A leucine on a strand of the ChaC-like protein from Rhodobacterales stood out at this site, approached by side chains from both helices of a 68-residue minibinder. The binder's C-terminal loop reached toward neighbouring target loops. All structures here were computed, and each verdict reflects a prediction about the interface, not a measured affinity.

Target sequence: MGEFFGYGSLVNLATHDYPGARPVKVRGWARAWRHTALREVAFLTAVPQDGAELDGVVAQVPGGDWDALDLREAAYLRLVLPEGPSIYHIPEGHHAPASRAHPVLLSYLDTVVQGYLQLFGQDGVDRFFATTQGWDAPIRDDRAAPVYPRAQGLTAEETALVDRKLREIGATRL

Starting binder: DDDDDDEEEEEEKEELKKEYFSEAKELREIYRYAASKNKLNSSTREYIDEFFEIAEELIKKVDPEPIN

In silico complex, binder last:
């Protein structure tokens, strides 16, 4: 039975129905905001980094049927972690820093943060912000008309949390 | 502009999606195997480049939701 380790939207259990989801920490990887040639906007990847720790979710892939998940993660390669689960990532040489031309979507960030809040609580959200690289990335505020296909409705409290964390780190909001 | 052409076009699009997905799956497996052997080197770079070329075509042709 295969398992995946997710560290972006897969952490938000409202975005999928994979069974047995549980919070997990892996070592040797860091989460980073990156842009690729495949999309106009930036999104999260994992980069190898000795000594780093990365919170995320592990869940089961029933019957080892990776086809649906691979399609969802079509822009990523997959490898097997020493701990056993598979991680989706973009290897070195195929991503670049985000920019004003290729910003992070706020509707995507909202979805990811909501997932971390639900799975790890406030402390997990604090760690998400503290351990994610690339916050010099501009943030495009698309909340009025969300562009991210898996965008979630946030409560006023969740919205305020994201806004507060972005202010604390000095993120540029477009 | 023919309605029959629309049906054939959808069938051709579905077949193309399967072909691109199958090619991407093979390249993913090559990458996974090389990574498991700690052999990600210049010889595997060509497979990685090819994967991202195929992934771009898959995304453009089938409009999947690739954002993690």
């Amino acid at each position: 039975m295969g398992e995946f380790f997710g560290y972006g939207s897969l952490v938000n259990l409202a975005t999928h129905d994979y069974p047995g989801a549980r919070p997990v920490k892996v070592r040797g990887w860091a989460r980073a905001w990156r842009h690729t040639a495949l999309r106009e906007v930036a999104f999260l990847t994992a980069v190898p980094q000795d000594g780093a720790e990365l919170d995320g979710v592990v869940a089961q892939v029933p019957g080892g049927d990776w086809d649906a998940l691979d399609l969802r993660e079509a822009a990523y390669l997959r490898l097997v972690l020493p701990e056993g689960p598979s991680i989706y990532h973009i290897p070195e040489g195929h991503h670049a820093p985000a920019s004003r031309a290729h910003p992070v979507l706020l509707s995507y960030l909202d979805t990811v943060v909501q997932g971390y809040l639900q799975l790890f609580g406030q402390d997990g959200v604090d760690r998400f912000f503290a351990t994610t690289q690339g916050w010099d990335a501009p943030i495009r505020d698309d909340r009025a008309a969300p562009v991210y296909p898996r965008a979630q409705g946030l409560t006023a409290e969740e919205t305020a949390l994201v806004d507060r964390k972005l202010r604390e780190i000095g993120a540029t909001r477009l | 502009d023919d309605d029959d052409d629309d049906e054939e076009e959808e069938e051709e699009k579905e077949e193309l999606k399967k072909e691109y997905f199958s090619e991407a799956k093979e390249l993913r497996e090559i990458y996974r195997y090389a990574a498991s052997k700690n052999k990600l080197n210049s010889s595997t770079r060509e497979y990685i480049d090819e994967f991202f070329e195929i992934a771009e075509e898959l995304i453009k042709k089938v409009d999947p939701e690739p954002i993690n």

## Round 1: E65L

E65L, in the binder's terminal loop, ranked better than the start and became the running best. The glutamate had touched target P149 and formed a salt bridge with R150. Leucine gave up that bridge but lay against target R39, F43, V147 and P149. Broader nonpolar contact probably outweighed the lost charge pair, although neighbouring loop contacts also rearranged.

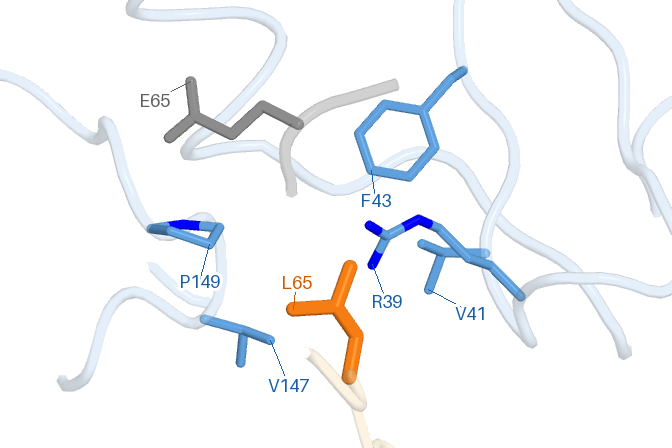
E65L with the old binder laid onto the new pose, showing the old side chain in gray, the new in orange, and target R39, V41, F43, V147 and P149 in blue. Each close-up shows one of several predicted models, with close polar atoms joined by dashes; the discussion ignores those that don't recur across predictions.

## Round 2: F52E

The calculation strongly disfavored F52E, in the binder's second helix. The phenylalanine had nestled among target L38, L77, I90, P91 and H94, whereas the variant could not be placed reliably. Burying a carboxylate in this largely hydrophobic patch was probably too costly.

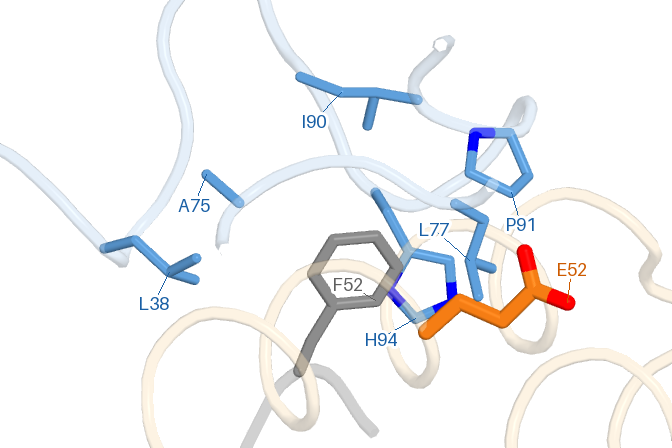
F52E laid onto the earlier design's pose, beside target L38, L77, I90, P91 and H94.

## Round 3: R32Q and P64D

Together, R32Q and P64D had a positive predicted effect, and both were carried forward. In the first helix, binder R32 had rested on target V80, while glutamine only grazed R78, L79 and V80. Loop position 64 made no consistent contact before or after, but nearby binder P66 gained contact with target P149 and a backbone hydrogen bond to R150. Neither replacement could be credited alone.

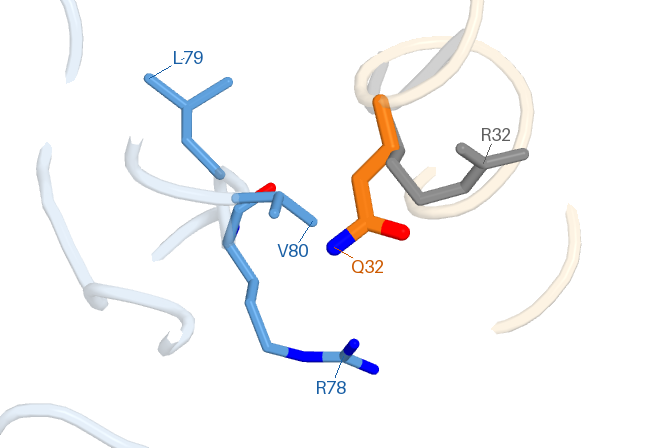
R32Q beside target R78, L79 and V80.

## Round 4: F52E

Tried on the updated running best, F52E ranked far worse. The ring's contacts with target L38, L77, I90, P91 and H94 again gave way to a model with no dependable binding arrangement. The newly adopted replacements did not compensate.

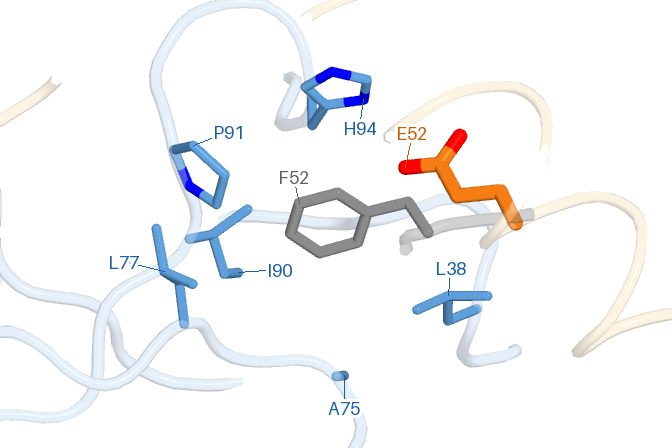
F52E with target L38, L77, I90, P91 and H94.

## Round 5: E56I

E56I, in the second helix, was expected to reduce affinity and was dropped. Both side chains touched target L38, but binder K60 lost its own contact with L38 and its hydrogen bond to the target A37 backbone. The glutamate may have helped orient that lysine, one helical turn away, through an attraction isoleucine cannot supply.

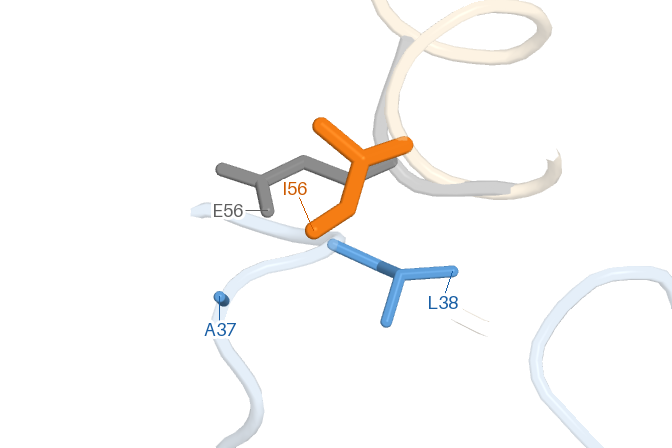
E56I near target A37 and L38.

## Round 6: Y20W and Y31L

The first-helix pair Y20W and Y31L was heavily disfavored by the calculation. Binder Y20 had touched target L71 and A74 and hydrogen-bonded to the A74 backbone. Binder Y31 had lain against target L77, L79 and H89, hydrogen-bonding to the histidine. Both replacements removed a hydroxyl and changed the side chain's shape, but the resulting model was too uncertain to show which did the damage.

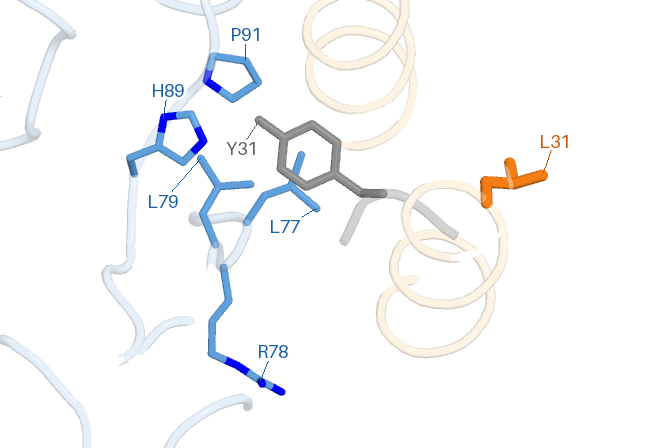
Y31L laid onto the earlier design's pose, with target L77, R78, L79, H89 and P91.

## Round 7: Y31F and E56Q

Combining Y31F with E56Q had a large negative predicted effect. Phenylalanine stayed against target L77 and L79 and reached P91, but lacked the hydroxyl that had bonded to H89. Glutamine still touched target L38, yet binder K60 lost its hold on target A37 and L38, as it had with E56I. The missing hydroxyl, the missing charge or both could have been responsible.

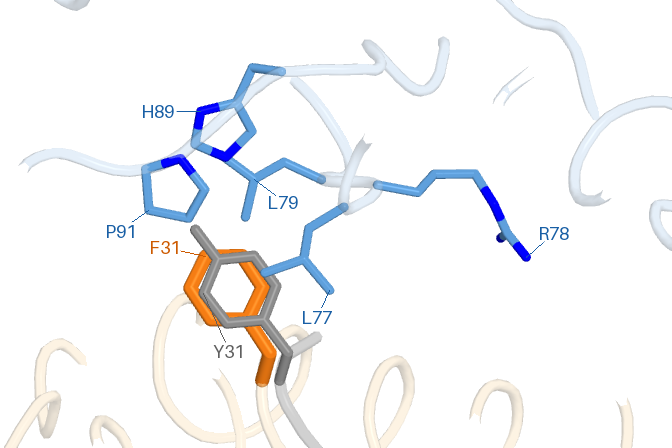
Y31F beside target L77, R78, L79, H89 and P91.

## Round 8: Q32W

Q32W ranked worse, so glutamine stayed. Where the glutamine had only skimmed the target strand, tryptophan settled against L79 and V80. Binder K25 also gained a salt bridge to target D67, while binder K60 lost contact with target L38. These changes did not clearly explain the decline.

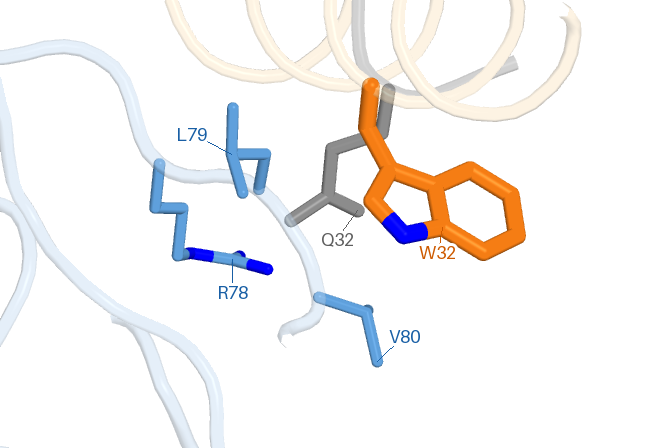
Q32W alongside target R78, L79 and V80.

## Round 9: R28H and F51W

R28H and F51W, one in each helix, were together expected to reduce affinity substantially. Binder R28 had formed a salt bridge with target D70 and hydrogen bonds to the backbone of D70, E73 and Y76. Histidine, shorter and usually neutral, lost this network and leaned on target L77 and R78. Tryptophan kept the contacts of binder F51 with target Y76 and L77. The lost polar network seemed the likelier cause, though the larger ring may have contributed.

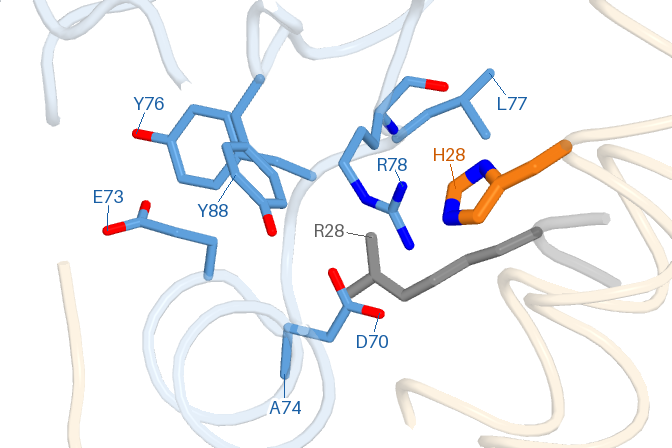
R28H among target D70, E73, Y76, L77 and R78.

## Round 10: F51L

F51L ranked far worse than the running best. The phenylalanine had pressed against target Y76 and L77, but leucine found no lasting contact. The binder shifted, and its R28 lost the hydrogen bond to the target D70 backbone. This suggested that the ring helped seat the helices in a way the smaller side chain could not.

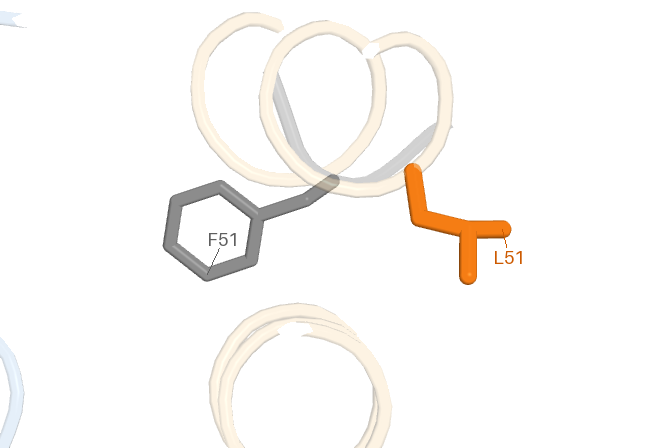
F51L with the old binder laid onto the new pose and no target residue close enough to be drawn.

## Round 11: D49L

D49L, in the second helix, left the ranking essentially unchanged and was not adopted. The aspartate's hydrogen bond to target H94 became a nonpolar contact with the same residue. Either that bond contributed little or the new packing roughly made up for it.

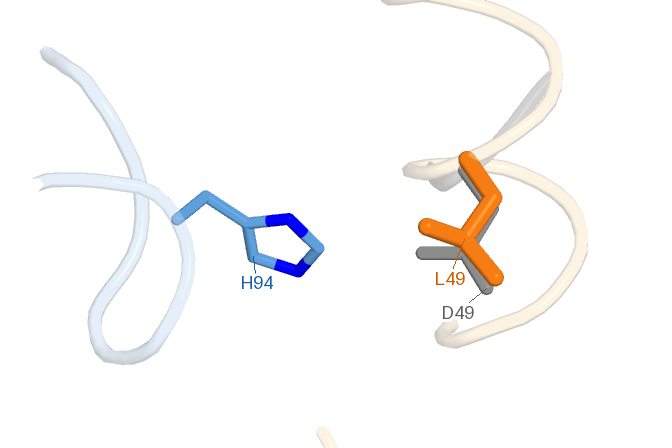
D49L next to target H94.

## Round 12: K25E and F52I

The predicted effect of K25E with F52I was strongly negative. Binder K25, in the first helix, had no consistent partner, whereas binder F52 filled the patch formed by target L38, L77, I90, P91 and H94. The variant yielded no trustworthy placement. Isoleucine may have been a poor substitute for the flat ring, but the charge reversal near acidic target D67 could also have hurt.

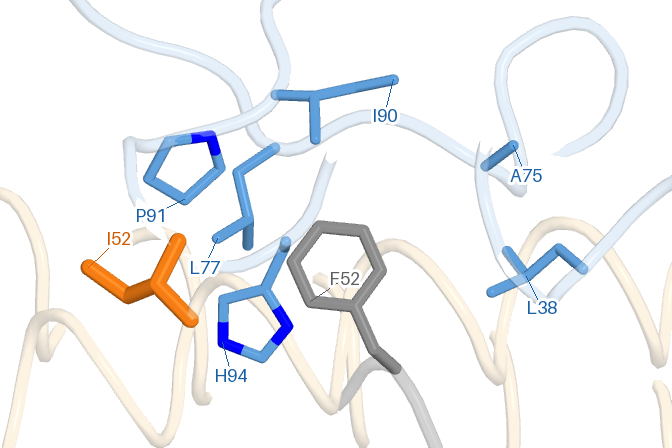
F52I laid onto the earlier design's pose, with target L38, L77, I90, P91 and H94.

## Round 13: I67L

The calculation favored I67L, in the terminal loop, and it joined the running best. Isoleucine had only brushed the surrounding target residues, including R39 and R150. Leucine rested against R39 and made a backbone hydrogen bond to R150. Because the two side chains are alike in size and hydrophobicity, moving the branch away from the backbone probably let the loop fit more closely.

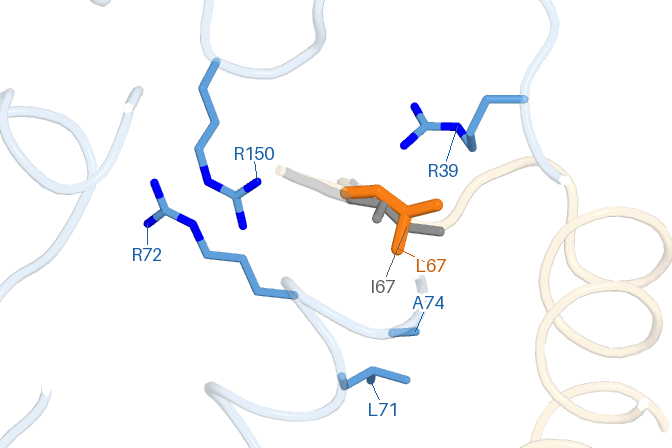
I67L among target R39, L71, R72, A74 and R150.

## Round 14: F52E

With the revised loop in place, F52E ranked worse and was discarded. This time the glutamate could be modelled, touching target L38 and H94 and hydrogen-bonding to the latter, but the ring's contacts with L77, I90 and P91 were gone. Binder D49 also lost its bond to target H94. The new polar contact apparently could not repay the lost hydrophobic burial.

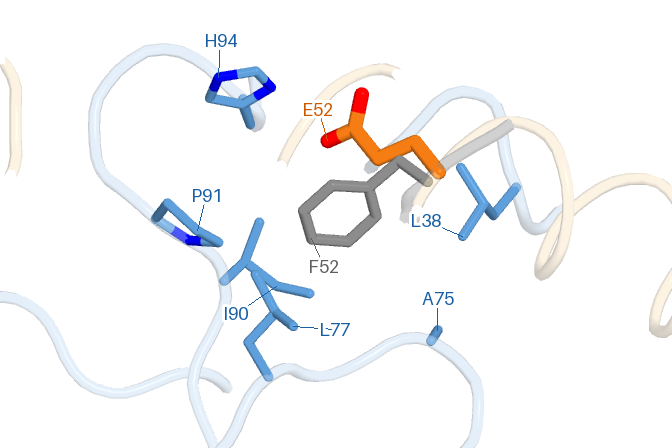
F52E near target L38, L77, I90, P91 and H94.

## Round 15: A55W

A55W, in the second helix, was strongly disfavored by the calculation. Alanine had scarcely reached target L38 and A74, and tryptophan engaged both. Despite some gains elsewhere, binder Y20 lost its packing and hydrogen bond with target A74, and binder F21 parted from target D67. The bulky ring probably disturbed the seating of the first helix.

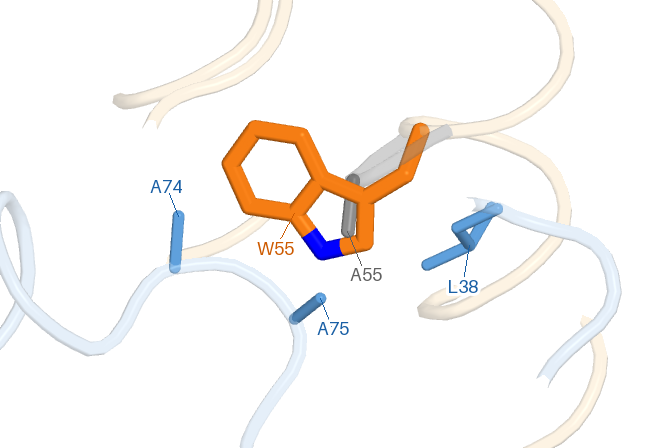
A55W beside target L38, A74 and A75.

## The resulting design

The best design came from round 13. It carried E65L, R32Q, P64D and I67L, ranked far better than the start, and had a confidently predicted interface.

Final binder: DDDDDDEEEEEEKEELKKEYFSEAKELREIYQYAASKNKLNSSTREYIDEFFEIAEELIKKVDDLPLN

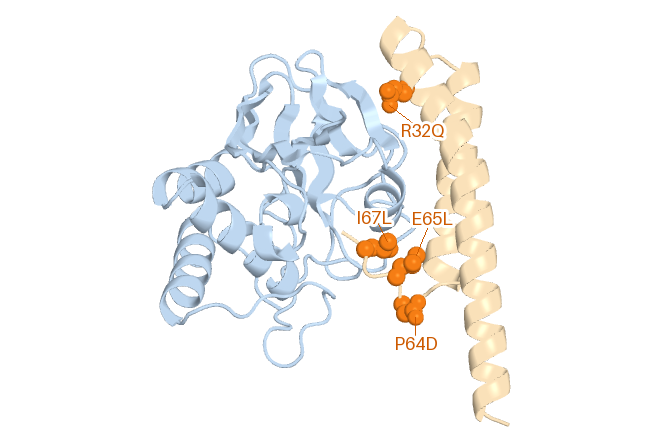
The whole final complex, with the target in pale blue, the binder in pale orange and side chains that differ from the start as orange spheres.

The predictions favored a binder with aromatic side chains around target L77. The clearest cases were binder F52, in the patch spanning target L38 to H94 by way of I90 and P91, and binder F51, against target Y76 and L77. They also supported arginine at binder position 28 for target D70 and nearby backbone, and tyrosines at binder positions 20 and 31 for hydrogen bonds to target A74 and H89, although these three were changed only in paired replacements.

Around that core, the calculations preferred glutamate at binder position 56, perhaps to support K60, and a small residue at 55, while 49 accepted aspartate or leucine. Binder Q32 and D64 were favored as a pair. The terminal loop did better with leucines at 65 and 67, which in the final model lay against target L71 and R39 respectively, while binder P66, L67 and N68 made backbone hydrogen bonds to target R150.

The changes to avoid, on these predictions, were an acidic side chain at binder position 52, a smaller aliphatic one at 51, isoleucine at 56, and tryptophan at 32 or 55, where added contact came with a worse ranking.